# Reading a minibinder's interface with the anti-sigma F factor antagonist

The starting design was an 84-residue helical minibinder directed at the anti-sigma F factor antagonist from Bacillota.

Target sequence: MEIELKLVRKNLIVRLKGELDHHTASCFREEVEREFEKEIAQNLVLNLGELTFMDSSGLGVILGRYRRITEKGGKVVVTNMQPQVERLYSLSGLQKIIPHYRREEEALRNL

Starting binder sequence: MDVEEFRRMSEEERRRVLRMLVEFFPEAEEEYRSGPDPGSEFSRELREFAEELEERLEAFMELAGLSDEEAAEYEELLRRFRRR

All structures and outcomes here were computed, and none was checked by experiment.

The binder lay across two stretches of the target, Phe53 to Glu71 and Arg87 to Ile97. Its helix 2 set Met20, Leu21 and Phe24 against a largely nonpolar surface that included the target's Leu59, Leu63 and Leu88. Its helix 3 ran from the target's Tyr66, past Leu94 and Ile97, to Leu91. Binder glutamates formed salt bridges with the target's Arg67, Arg87 and Lys96.

Each mutant was built on, and compared with, the best design so far, called the baseline.

## Helix 2 and the surface around the target's Gly60

In the model, Glu27Leu appeared to improve binding to the target. Both side chains rested against the target's Gly60. Glycine leaves a bare patch on a helix and offers no charge to pair with, so leucine probably covered it at less cost than a carboxylate, which prefers water. Leu27 joined the baseline.

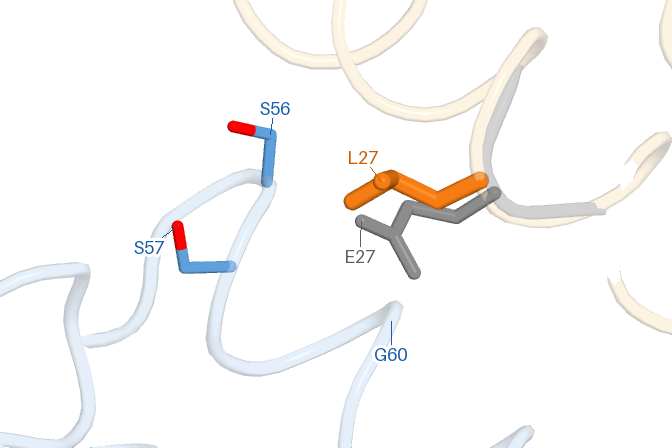
Glu27Leu beside the target's Ser56, Ser57 and Gly60, with the old side chain gray, the new one orange and target residues blue. The close-ups each come from a single predicted structure, whose polar contacts are dashed; the description keeps to bonds found in a majority of the models.

After Phe24Tyr, predicted binding moved sharply downward. Phe24 had sat among the target's Ser56, Leu59, Gly60, Leu63, Ser92 and Leu94. Tyrosine lost Leu63 and Leu94, and the binder's Arg56 lost its hydrogen bond to the backbone of the target's Ser92. The added hydroxyl gained no hydrogen bond to the target and may have been hard to fit into this site. Phe24 stayed.

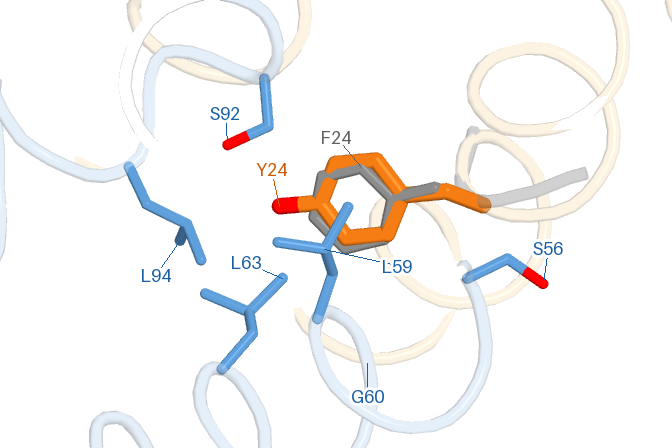
Phe24Tyr among the target's Ser56, Leu59, Gly60, Leu63, Ser92 and Leu94.

Between the baseline and the Glu31Gln mutant, neither was predicted to be the better binder. Glutamine gave up the salt bridge to the target's Arg67 and the contact with Gly64, but still lay against Leu63 and Arg67. The backbone of the binder's Ser34 gained a hydrogen bond to Arg67, which may have compensated. Glu31 was retained.

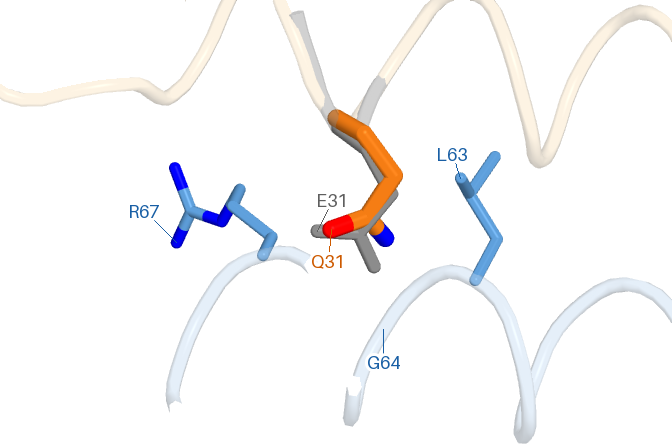
Glu31Gln with the target's Leu63, Gly64 and Arg67.

## Helix 3 and the neighbouring contacts

When Phe42Leu was introduced, predicted binding improved. Leucine touched the same target residues as the ring had: Tyr66, Arg67, Thr70 and Glu71. Nearby, the binder's Glu45 reached the target's Tyr66, Phe49 reached Leu63, and Pro36 shifted from Glu71 to Arg67. The smaller side chain may have let helix 3 settle more snugly. Leu42 was carried forward.

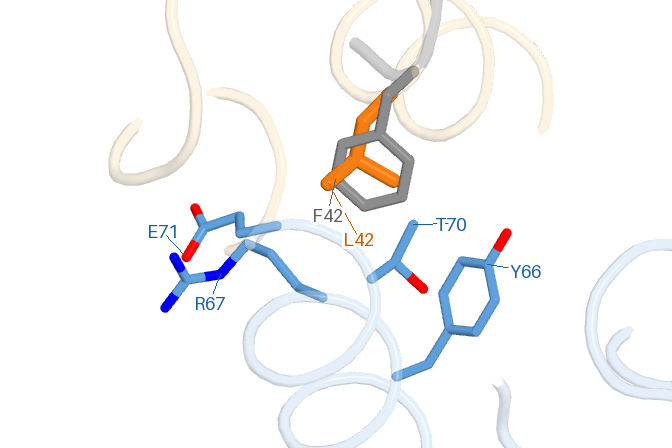
Phe42Leu against the target's Tyr66, Arg67, Thr70 and Glu71.

Glu23Ala/Phe49His/Arg56Asn appeared to impair modelled binding severely. Binder position 23 only grazed the target's Ser56, before and after. His49 kept the target's Gly93, Leu94 and Ile97 but lost Leu63 and Ser92, while Asn56 lacked the arginine's hydrogen bond to the Ser92 backbone and made no lasting contact. A more polar ring on a nonpolar patch and a shortened hydrogen-bond donor were both plausible causes, but their effects could not be separated. All three changes were dropped.

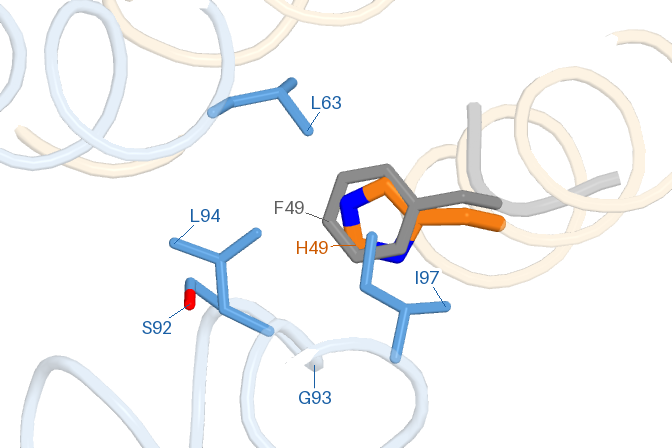
Phe49His with the target's Leu63, Ser92, Gly93, Leu94 and Ile97.

With Gly35Val/Glu45Gln/Phe60Tyr, the model's estimate of binding moved upward. Val35 leaned on the target's Arg67, which the glycine had scarcely reached. Gln45 preserved a hydrogen bond to the target's Tyr66, though it no longer nestled against that ring or Ile97. Tyr60 kept the contact with the target's Leu91 and added a hydrogen bond to its backbone, something a phenylalanine side chain cannot do. The binder's Phe6 also came to touch Leu91. No single change could be credited, and all three entered the baseline.

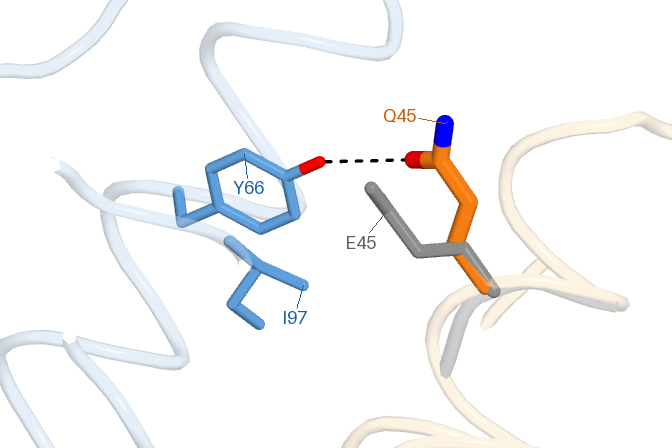
Glu45Gln near the target's Tyr66 and Ile97.

Of the baseline and the Phe6Gln/Phe24Trp/Leu42Tyr mutant, the baseline was by far the better predicted binder. The mutant could not be placed reliably on the target, so its contacts were unknown. It had replaced a nonpolar neighbour of the target's Leu91 with a polar one and enlarged the side chains facing Leu59 and Tyr66. Crowding was a possible explanation, but no one change could be blamed, and none was kept.

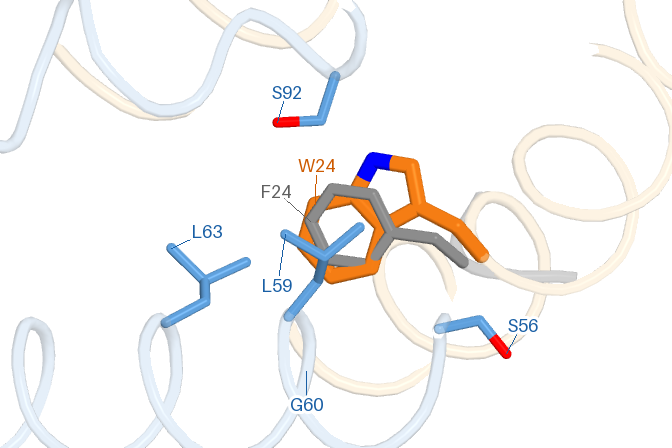
Phe24Trp with the target's Ser56, Leu59, Gly60, Leu63 and Ser92.

## In and around the target's Arg87 to Ile97 stretch

On introducing Asp2Gln, predicted binding held steady. The aspartate had only brushed the target's Ser90, Leu91 and Gln95, whereas glutamine lay against Leu91. Meanwhile the binder's Leu53 and Arg56 drew back from the target's Ser92, and Phe49 moved onto it. The contacts seemed to have been redistributed without net benefit, and Asp2 remained.

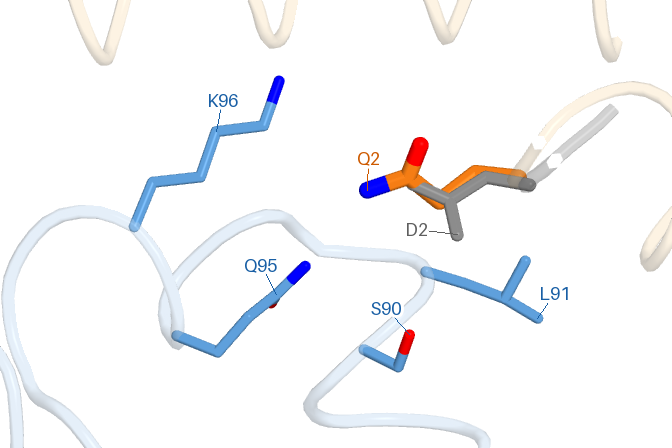
Asp2Gln near the target's Ser90, Leu91, Gln95 and Lys96.

Phe49Trp appeared to weaken binding in the model. Tryptophan kept the contacts with the target's Leu63, Gly93, Leu94 and Ile97, and even added a hydrogen bond to the Gly93 backbone. However, the binder's Arg56 lost its hydrogen bond to the target's Leu91 backbone and its contact with Ser92 and Gly93. The larger ring may have gained its own bond at a neighbour's expense. The baseline kept Phe49.

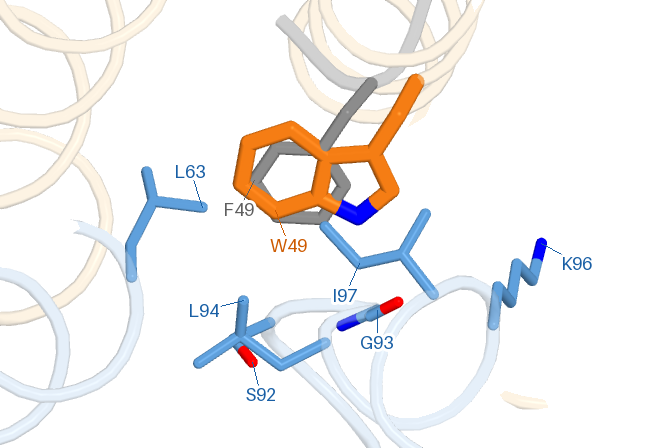
Phe49Trp among the target's Leu63, Ser92, Gly93, Leu94, Lys96 and Ile97.

Following Met61Ile, computed binding moved neither up nor down. Neither side chain at this helix 3 position stayed in touch with the target, so the interface probably felt little of the swap. It was not adopted.

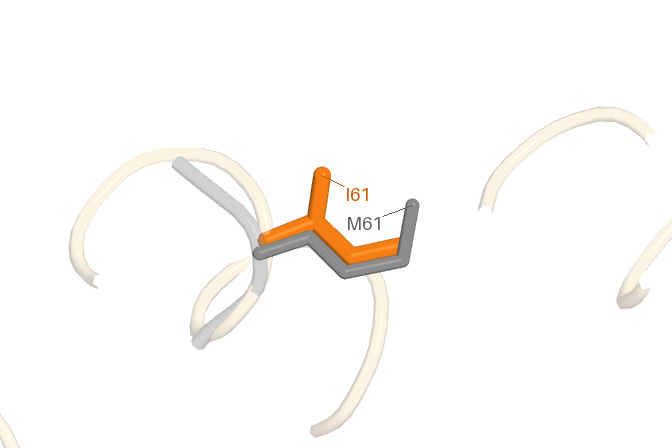
Met61Ile, with no target residue near enough to be drawn.

The model favored neither the baseline nor the Asp2Gln/Glu5Met/Pro36Lys mutant as a binder. Gln2 again met the target's Leu91. Met5 traded a salt bridge with the target's Arg87 for contact with Ser90 and Leu91, and Lys36 lay against the target's Glu71, hydrogen bonding to it through the binder backbone. These gains may have offset the lost ion pair and the looser fit of the binder's Leu53 and Arg56. The baseline was unchanged.

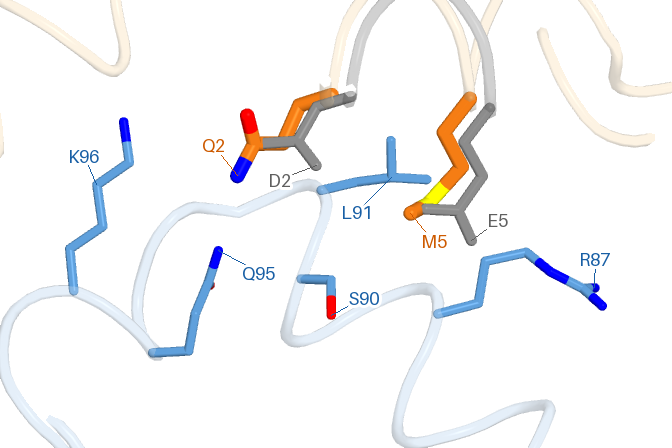
Asp2Gln and Glu5Met near the target's Arg87, Ser90, Leu91, Gln95 and Lys96.

When Glu23Gln/Leu53Asp/Arg56His was introduced, predicted binding declined steeply. Gln23 gained a hydrogen bond to the target's Ser56, but Asp53 hardly reached the Ser92 that leucine had covered. His56 lost the arginine's hydrogen bonds to the target's Ser90 and Leu91 backbone, along with its contact with Ser92 and Gly93. Arginine's long reach to backbone carbonyls may have mattered more than its like charge near the target's Lys96, although Asp53 could also have caused the decline. The mutant was set aside.

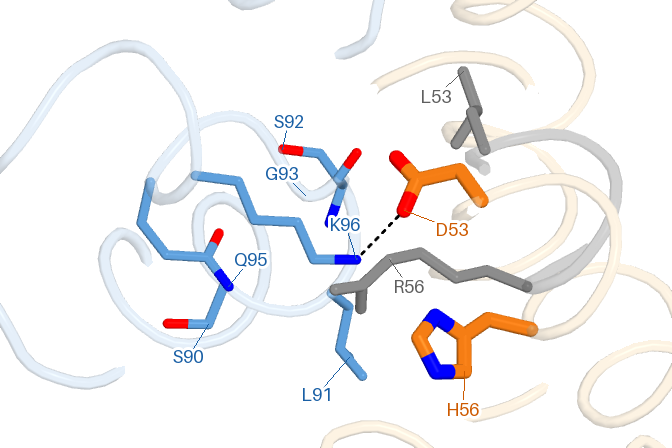
Arg56His and Leu53Asp facing the target's Ser90, Leu91, Ser92, Gly93, Gln95 and Lys96.

## Helix 2 and the binder's tail

Ser34Ala appeared to have no effect on predicted binding. Both small side chains rested against the target's Arg67, suggesting that the serine hydroxyl contributed little. Ser34 was left in place.

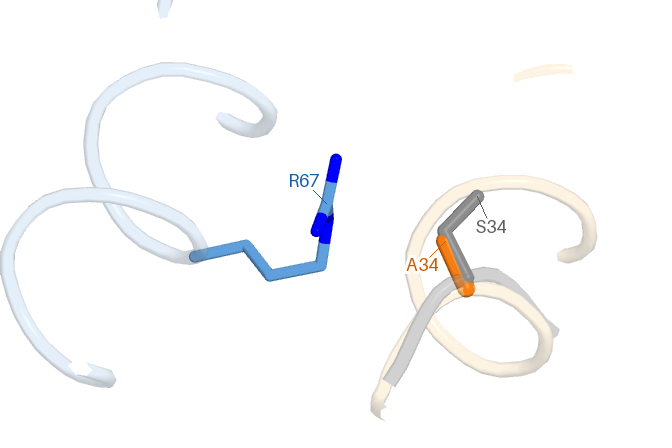
Ser34Ala beside the target's Arg67.

When Phe24Tyr was tried on this later baseline, modelled binding moved downward, though less steeply than before. This time tyrosine held the target's Leu63 but lost Ser92, and the binder's Arg56 lost its hydrogen bond to the target's Leu91 backbone. In both backgrounds, then, the hydroxyl found no target partner and Arg56 was disturbed, consistent with a site that had little room beyond a plain phenyl ring. Phe24 again stayed.

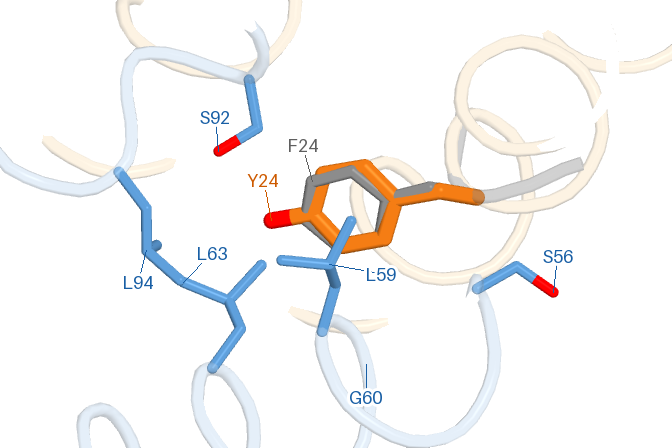
Phe24Tyr with the target's Ser56, Leu59, Gly60, Leu63, Ser92 and Leu94.

Neither the baseline nor the Met20Glu mutant came out ahead in predicted binding. Methionine had touched the target's Phe53, Asp55 and Leu88. Glutamate kept only Asp55, a like charge, but hydrogen bonded to the side chain and backbone of the target's Ser56. The polar gains apparently balanced the repulsion and lost nonpolar contact. Met20 was retained.

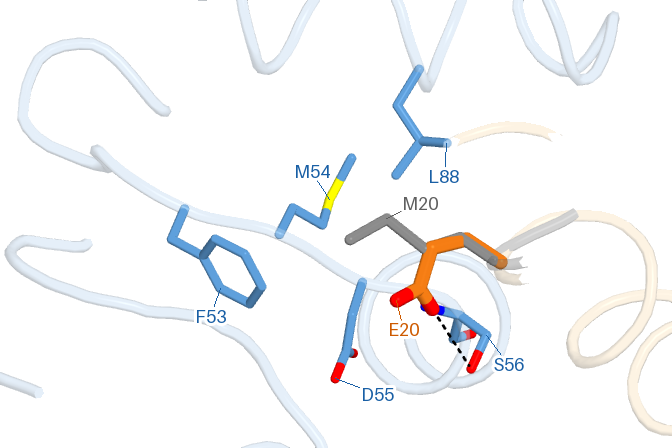
Met20Glu near the target's Phe53, Met54, Asp55, Ser56 and Leu88.

With Arg83Asn introduced, computed binding held steady. This position in the binder's tail made no persistent contact with the target in either form, which probably explained why removing its charge mattered so little. The change was not kept.

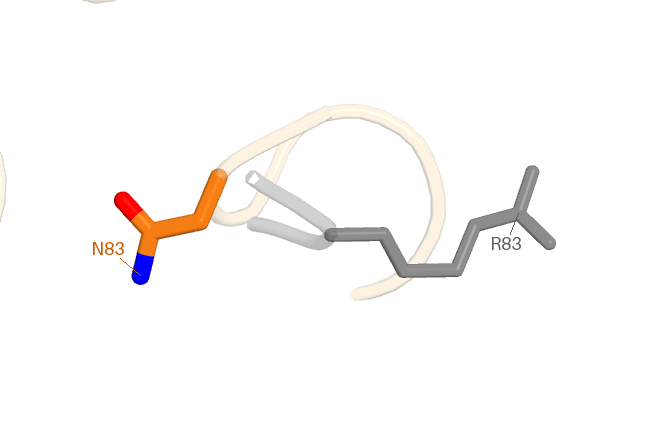
Arg83Asn, with no target residue close enough to be shown.

## What the target wants from a binder

The best design was Glu27Leu/Gly35Val/Phe42Leu/Glu45Gln/Phe60Tyr. It was predicted to bind far better than the starting design, and its interface was modelled with confidence.

Final binder sequence: MDVEEFRRMSEEERRRVLRMLVEFFPLAEEEYRSVPDPGSELSRQLREFAEELEERLEAYMELAGLSDEEAAEYEELLRRFRRR

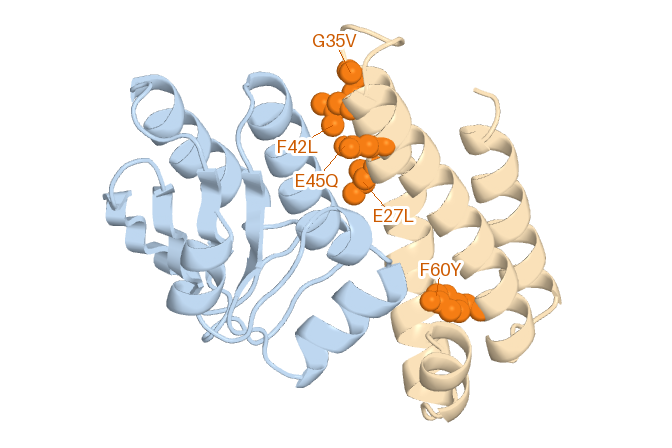
The whole final complex, with the target pale blue, the binder pale orange and the side chains that differ from the start as orange spheres.

The predictions favored a nonpolar centre with closely matched side chains. Phenylalanine suited binder position 24, against the target's Leu59, Gly60 and Leu63, and position 49, against Leu94 and Ile97. Leucine was preferred to glutamate at binder position 27, over the target's Gly60, and to phenylalanine at 42, beside Tyr66 and Arg67.

Along the target's Ser90 to Gly93, the favored design offered Leu53 for cover and Arg56 and Tyr60 for hydrogen bonds to the backbone. Near the target's Tyr66 and Arg67, it offered Gln45 and Val35. The evidence for these five residues came only from combined changes, so their individual worth remained uncertain.

The changes tried at binder positions 2, 5, 20, 31, 34, 36, 61 and 83 left predicted binding about level, even when a salt bridge was lost. The predictions argued against tyrosine at 24 and tryptophan at 49 and, less directly, against tryptophan at 24, histidine at 49 and short polar replacements at 53 and 56. They favored keeping the central fit and Arg56's backbone bonds intact over adding a hydrogen bond that disturbed them.